Q: What is the starting design, and how does it sit? These are the sequences I have.

The target, a UPF0033 domain-containing protein from Gluconobacter: MTKNDINVLDVRHLICPMTTVHVRLRLDNMTSGEVINILVKGEEPRRNVASSIRSLGHEILETSGTSEAAEDYCFRVVKA

The binder, an antibody Fv: VH: QVQLVQSGAEVKKPGASVKVSCKASGYTFTNDAINWVRQAPGQGLEWMGLIAAKYGLLNYAQKLQGRVTMTTDTSTSTAYMELRSLRSDDTAVYYCARRRVGRTELYWGQGTLVTVSS VL: DIQMTQSPSSLSASVGDRVTITCKASQNIDDQLGWYQQKPGKAPKRLIYSANKLESGVPSRFSGSGSGTEFTLTISNLQPEDFATYYCQQYDIVPYTFGQGTKLEIK

The two are predicted to dock like this:
């Protein structure tokens, strides 16, 4: 299995602060330079997760919307 | 001193393709995030797309999807942007903007004028 | 797509003046905004990233502020080399969009 195909964290079912807690825990257990796609739902989780990732020093390469109606977002993140 | 040097100006006819290169000197890149930006004469800046090949990232502006291909050659520290099926409204200066992932410094190429005319 | 609206489109000022350029995003982009300077015939140069952080080598007379949807570039004590066109760009959600530009001219 490739890292790109499998390395996804889906937190769309969680409510803050648990979204940022799960994201932080996953990133803490990754190796520097690894890539992960993080799926979030809603504007508030999107902002909170993005802010948490950046404050921890990781890099968001790209943020994309997956559907306007669903308010789903995907962060492509590089572990620092 | 880091320098980005782009390929020279080109004149093309409608329907042709153009491939613009962007070579880094002063460092060897393996983990760059490379944006391509164009500017039609007298107009503002337009983002075309992003490639960060080491990290499997490739994203094109939707209006260019299907006509654009962005690639890199790490052995030469060179990025490429190819635009196909050229139209007169593709006349612009094409810029590469490169940043090493994990760093903040952003470098721009000098620009490449592509003129599309009959 | 996120629209970025700059104002004014152009302004005239004298050396030593203080000028302010504003940029409004059509939706919240947090602090994911850059300010660029472009002189005729030259590539753009980023001055500010993350809304308020100065690029290395950029004079401290440049400053940025704002978050969310409204952002400001301030240039204090204008110098002859500051007369250029200025652009904001959001880089929060692809496609990364630019404002339409503000031309700063010498009076």
């Amino acid at each position: 299995m490739t890292k790109n195909d499998i390395n996804v964290l889906d937190v769309r079912h969680l409510i803050c602060p648990m979204t940022t807690v799960h994201v932080r825990l996953r990133l803490d257990n990754m190796t520097s330079g690894e890539v992960i796609n993080i799926l979030v739902k809603g504007e508030e989780p999107r902002r909170n997760v993005a802010s948490s990732i950046r404050s921890l020093g990781h890099e968001i390469l790209e943020t994309s919307g997956t559907s306007e109606a669903a308010e789903d977002y995907c962060f492509r993140v590089v572990k620092a | 001193q880091v320098q980005l040097v782009q390929s020279g100006a080109e004149v093309k006819k409608p329907g042709a393709s153009v491939k613009v290169s962007c070579k880094a000197s002063g460092y060897t890149f393996t983990n760059d995030a490379i944006n391509w930006v164009r500017q039609a004469p007298g107009q503002g800046l337009e983002w075309m797309g992003l490639i960060a090949a080491k990290y499997g990232l490739l994203n094109y502006a939707q209006k260019l999807q299907g006509r654009v291909t962005m690639t890199t050659d790490t052995s030469t520290s060179t990025a490429y942007m190819e635009l196909r099926s050229l139209r007169s409204d593709d006349t612009a200066v094409y810029y590469c903007a490169r940043r090493r992932v994990g760093r903040t410094e952003l470098y721009w190429g000098q620009g490449t004028l592509v003129t599309v005319s009959s | 797509d996120i629209q970025m609206t700059q104002s004014p489109s152009s302004l005239s000022a004298s050396v030593g003046d203080r000028v302010t350029i504003t940029c409004k995003a059509s939706q919240n982009i947090d602090d994911q905004l850059g300010w660029y300077q472009q002189k005729p015939g030259k590539a753009p140069k980023r001055l500010i990233y993350s809304a308020n952080k100065l690029e290395s080598g950029v004079p401290s007379r440049f400053s940025g502020s704002g978050s969310g949807t409204e952002f400001t570039l301030t240039i204090s004590n204008l110098q002859p080399e500051d007369f250029a066109t200025y652009y904001c760009q959001q880089y929060d959600i692809v496609p990364y969009t630019f404002g339409q530009g503000t031309k700063l001219e010498i009076k």

A: All structures and binding outcomes here are computed, and none comes from an assay. Numbering runs sequentially along each chain, following no antibody scheme.

In CDR-H2, VH Tyr55 lies against target Val35, Leu61 and Val78, and VH Leu57 also meets Leu61. In CDR-H3, VH Arg99 forms a salt bridge with target Glu59. From CDR-L3, VL Asp92 pairs with the target's helical Arg46 and Arg54, while VL Val94 hydrogen-bonds backbone to backbone with Thr63 on a target strand. This design is our first reference, and any mutant that beats the reference replaces it.

Q: What does VL Asp92Glu do?

A: Predicted affinity is far lower, so the reference stands. Aspartate has both salt bridges and a backbone hydrogen bond with target Thr63. Glutamate keeps the charge and adds a methylene, but the mutant cannot be placed reliably, so contacts cannot explain the drop.

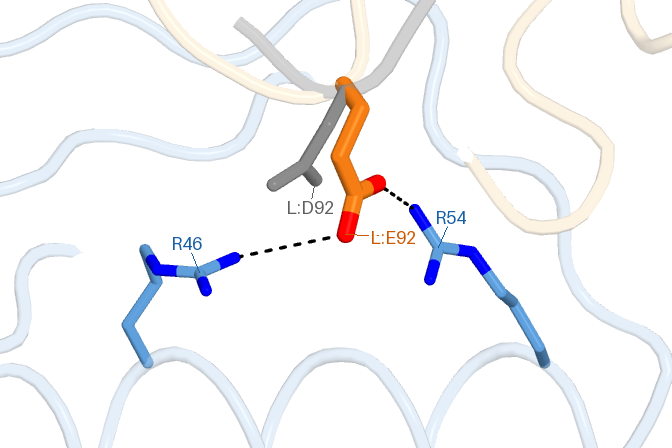
VL Asp92Glu beside target Arg46 and Arg54, with the old side chain gray, the new one orange and target residues blue. The close-ups each come from a single predicted structure, whose polar contacts are dashed; only those that persist from model to model count as bonds in the text.

Q: How about VH Arg99Lys, VH Gly102Met and VL Asn28Gln together?

A: This mutant is superior by the score and becomes the reference. VH Lys99 preserves the bridge to target Glu59. VH Met102 keeps glycine's backbone hydrogen bond to that residue and adds packing against target His58, Glu59 and Ala80. VL Gln28 retains a backbone bond to target Arg46 but leaves Arg47. Methionine's added surface may be what helps, though the substitutions are not separated here.

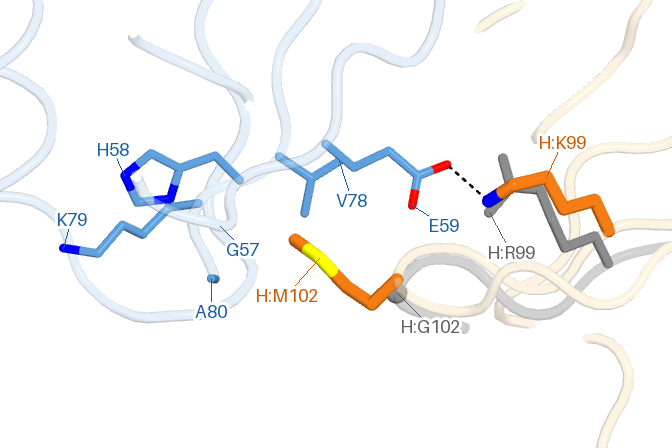
VH Gly102Met and Arg99Lys with target His58, Glu59 and Ala80.

Q: And VL Gln32Leu, in CDR-L1?

A: It has lower predicted affinity and is dropped. Glutamine both rests against target Arg54 and hydrogen-bonds to it, whereas leucine can only pack. The lost bond apparently outweighs gains elsewhere, including a salt bridge from VL Asp30 to target Arg47.

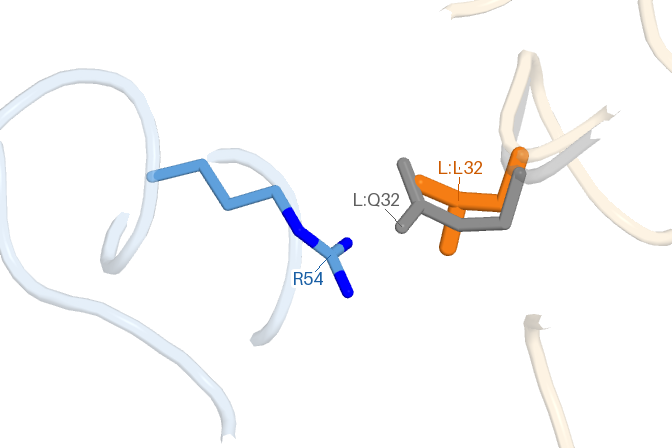
VL Gln32Leu next to target Arg54.

Q: What happens with VH Arg103Pro, in CDR-H3?

A: By the score it is far inferior, so arginine stays. Arginine only grazes target Glu59, and proline makes no lasting contact. However, VH Met102 loses its backbone bond to Glu59, and VH Leu57 leaves target Arg76. Proline restricts the backbone and may distort the loop.

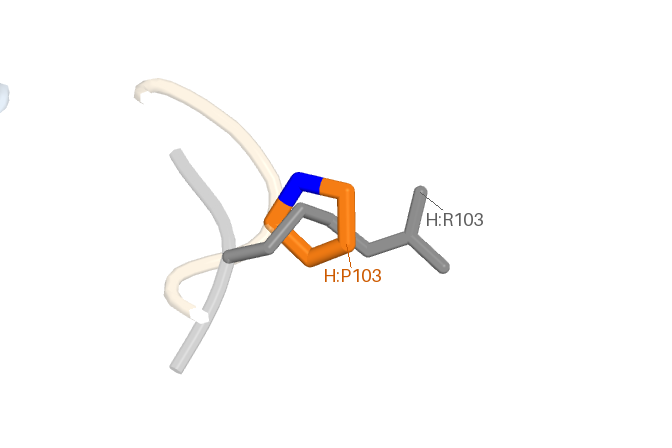
VH Arg103Pro, with no target residue near enough to draw.

Q: Does VL Asp30Ser change anything?

A: Predicted affinity is about the same, and the reference keeps aspartate. Its contact with target Arg47 gives way to serine brushing Arg54. Meanwhile VL Gln28 gains a hydrogen bond to Arg47 and VH Leu57 loses target Arg76, so these shifts may cancel.

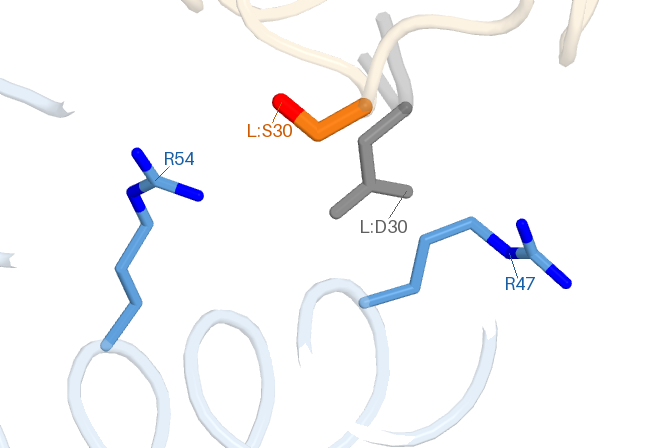
VL Asp30Ser with target Arg47 and Arg54.

Q: What of VH Gly56Gln with VL Val94Ile and VL Tyr96Phe?

A: The combination is far inferior by the score and is set aside. In the reference, VL Val94 bonds to target Thr63 and touches Ser64, while VH Gly56 skims target Arg76 and VL Tyr96 skims target Leu61 and Glu62. The mutant has no trustworthy modelled placement, and no single substitution can be blamed.

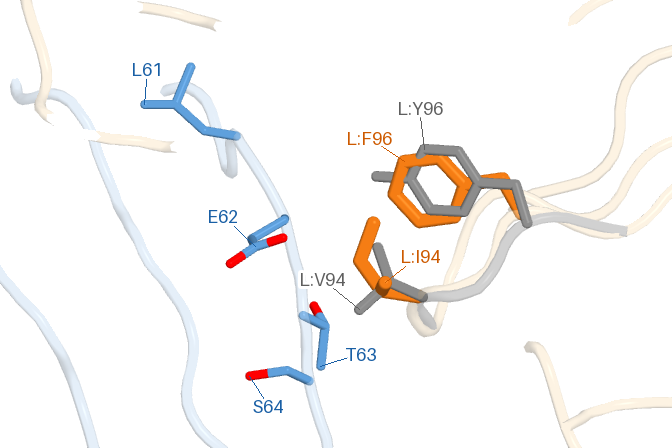
VL Val94Ile and Tyr96Phe, laid onto the reference's pose, with target Leu61, Glu62, Thr63 and Ser64.

Q: How does VH Met102Thr fare?

A: Predicted affinity is lower, so methionine remains. Threonine holds the backbone bond to target Glu59 but gives up the packing on His58, Glu59 and Ala80, probably because it is too short. VH Leu57 also leaves target Arg76, though that happens without a net penalty in the VL Asp30Ser mutant.

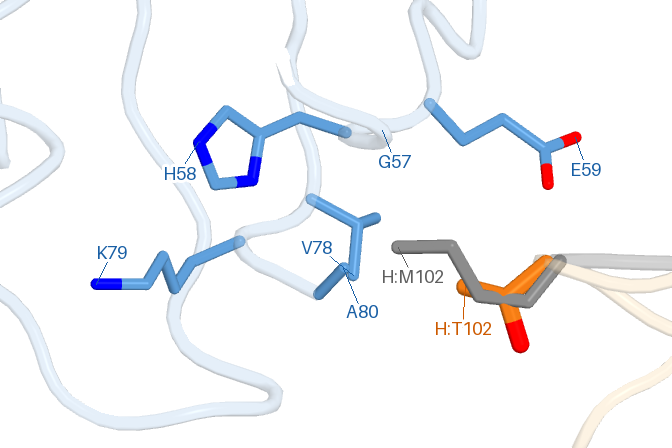
VH Met102Thr near target His58, Glu59 and Ala80.

Q: And VH Tyr55Phe, VH Leu57Ile and VL Gln32Asp?

A: Together they give much lower predicted affinity, and none is kept. Both VH positions retain their packing partners, and VL Asp32 makes a salt bridge with target Arg54 in place of glutamine's hydrogen bond and packing. But VH Phe55 lacks the backbone bond to target Arg76, and VH Asn59 loses its hydrogen bond to target Glu62. CDR-H2 may sit less well, although the responsible substitution is unclear.

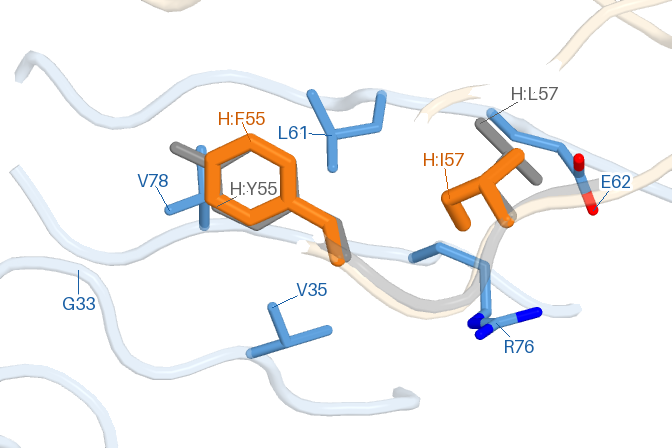
VH Tyr55Phe and Leu57Ile with target Val35, Leu61, Glu62, Arg76 and Val78.

Q: What about VH Lys99Arg, VH Met102Leu and VL Ile93Val?

A: The reference holds, as this mutant is greatly inferior by the score. VH Arg99 still bridges to target Glu59. VH Leu102 keeps the backbone bond and trades target His58 for Val78. The smaller VL Val93 touches target Thr63 but no longer Tyr73. These modest differences do not readily explain so large a fall.

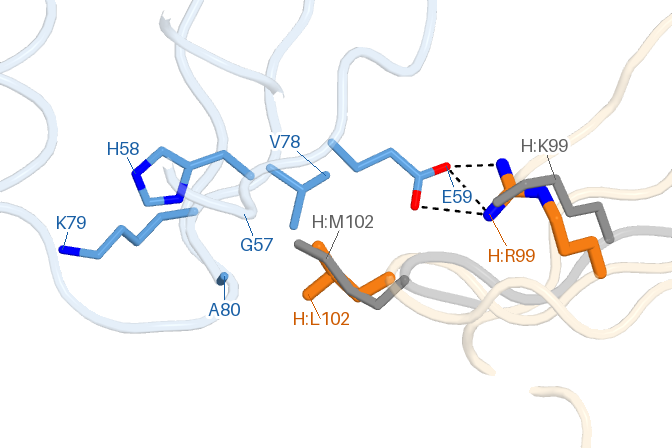
VH Met102Leu and Lys99Arg with target His58, Glu59, Val78 and Ala80.

Q: What does VL Asp92Glu do on the current reference?

A: Here predicted affinity is higher, making this the new reference. In this background aspartate bridges only to target Arg46, with a backbone bond to Thr63. Glutamate gives up that bond but reaches both Arg46 and Arg54, while VH Leu57 loses target Arg76. The same substitution fares badly in the starting design, where aspartate already reaches both arginines. The three intervening substitutions may shift the fit so that extra length becomes useful.

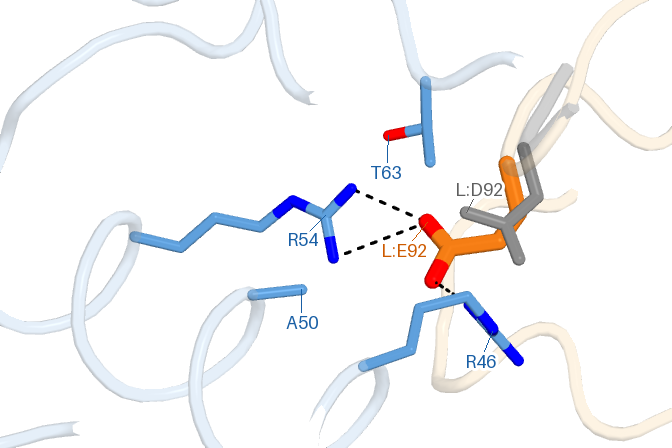
VL Asp92Glu with target Arg46, Arg54 and Thr63.

Q: How does VL Val94Thr compare?

A: It is inferior by the score, and valine stays. Threonine keeps the backbone bond to target Thr63 and the contact with Ser64, but not the packing on Glu62. VH Gly56 also loses its backbone bond to target Arg76, although VH Leu57 regains contact there. Replacing a methyl with a hydroxyl may cost useful packing.

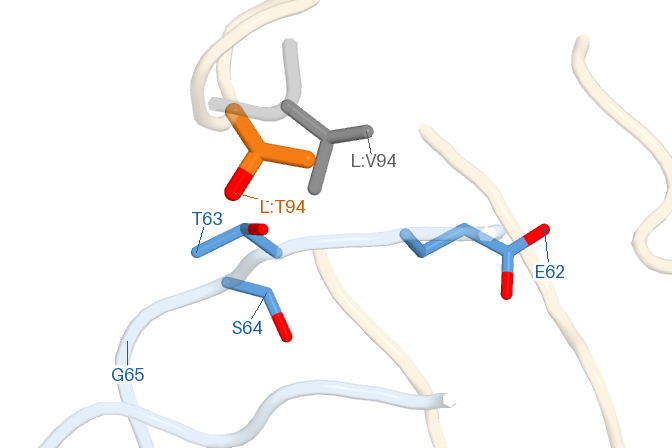
VL Val94Thr along target Glu62, Thr63 and Ser64.

Q: And VH Ala33Lys, in CDR-H1?

A: Higher predicted affinity makes this mutant the reference. Alanine has no stable contact with the target, whereas lysine hydrogen-bonds to the backbone of target Leu61. Its long side chain presumably carries a donor across a gap that alanine cannot span.

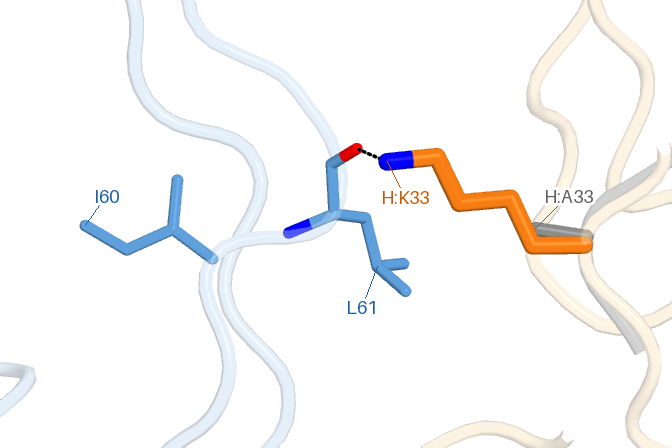
VH Ala33Lys beside target Ile60 and Leu61.

Q: What comes of VH Arg100His, in CDR-H3?

A: Predicted affinity is far lower, so arginine is retained. Neither residue contacts the target consistently, yet VH Met102 loses its backbone bond to target Glu59. As with VH Arg103Pro, this suggests that a residue can matter by shaping the loop.

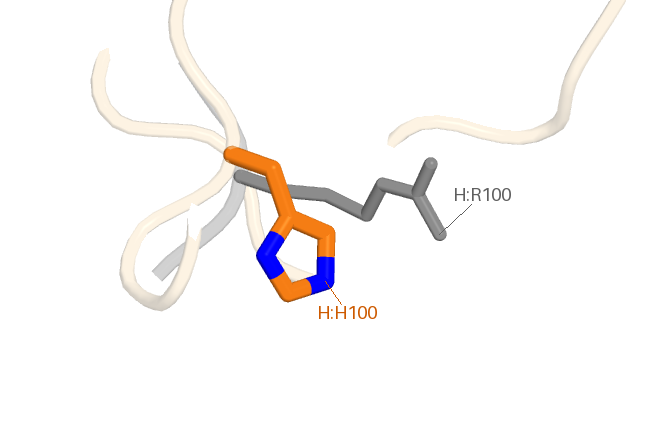
VH Arg100His, with no target residue within drawing distance.

Q: What about VH Ile34Val and VH Leu58Ile with VL Val94Thr?

A: The mutant is roughly level by the score and is not adopted. Neither VH position engages the target before or after. VL Thr94 loses valine's packing on target Glu62 and Ser64, but keeps the backbone bond and adds a hydrogen bond to the Thr63 backbone. That bond, absent in the earlier threonine mutant, may compensate, though the background and accompanying substitutions also differ.

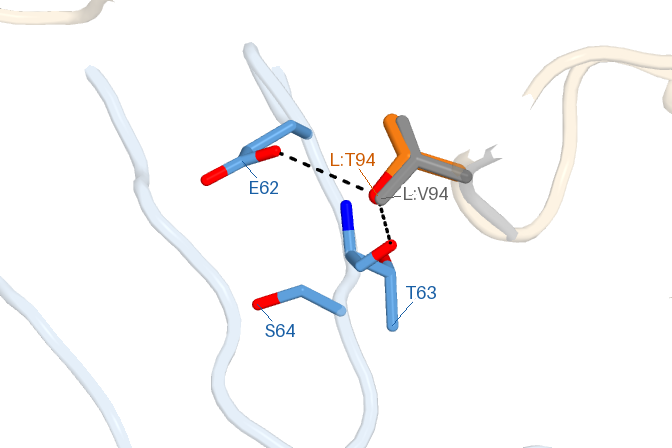
VL Val94Thr with target Glu62, Thr63 and Ser64.

Q: And VH Leu50Phe, VL Glu92Arg and VL Ile93Pro?

A: Predicted affinity is much lower, leaving the reference unchanged. VL Arg92 forfeits both salt bridges and puts a positive charge beside target Arg46. VL Pro93 loses isoleucine's packing on target Arg46 and Thr63, while VH Phe50, like leucine, hardly meets the target. VL Asp30 switches from target Arg54 to Arg46, and VH Gly56 and VL Gln28 lose their backbone bonds. Charge repulsion is a likely contributor, but it is not isolated.

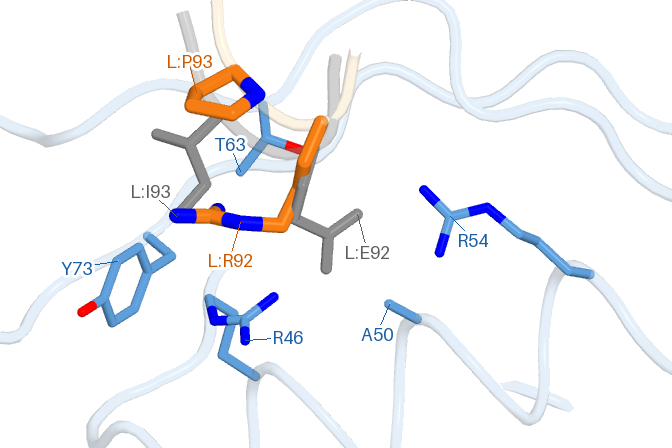
VL Glu92Arg and Ile93Pro with target Arg46, Arg54, Thr63 and Tyr73.

Q: Which design is best overall?

A: The one carrying VH Ala33Lys, Arg99Lys and Gly102Met with VL Asn28Gln and Asp92Glu. Its predicted affinity is far higher than the starting design's, and its interface is modelled with confidence.

Its sequence is: VH: QVQLVQSGAEVKKPGASVKVSCKASGYTFTNDKINWVRQAPGQGLEWMGLIAAKYGLLNYAQKLQGRVTMTTDTSTSTAYMELRSLRSDDTAVYYCARKRVMRTELYWGQGTLVTVSS VL: DIQMTQSPSSLSASVGDRVTITCKASQQIDDQLGWYQQKPGKAPKRLIYSANKLESGVPSRFSGSGSGTEFTLTISNLQPEDFATYYCQQYEIVPYTFGQGTKLEIK

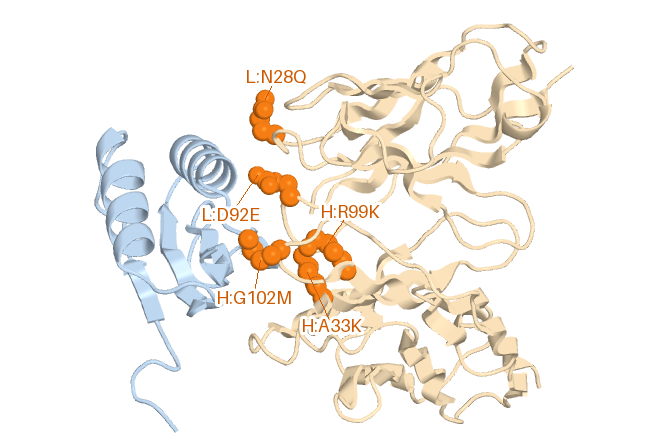
The whole final complex, with the target pale blue, the binder pale orange and side chains that differ from the start as orange spheres.

Q: So what does this target want from a binder?

A: The predictions favor nonpolar cover for target Val35, Leu61 and Val78, supplied by VH Tyr55, Leu57 and Val101. Nearby, they favor a long donor at VH 33 for the target Leu61 backbone, a positive charge at VH 99 for target Glu59, and a long, flexible side chain at VH 102 reaching target Ala80.

Target Arg46 and Arg54 suit an acid at VL 92, whose best length depends on the background, and a hydrogen-bonding glutamine at VL 32. VL Ile93 and Val94 provide packing and backbone pairing at target Thr63.

The predictions argue against leucine at VL 32, threonine at VH 102 and, less certainly, a positive charge at VL 92. They also favor leaving VH Arg100 and Arg103 in place, since both seem to support CDR-H3's backbone bond to the target despite making little contact themselves.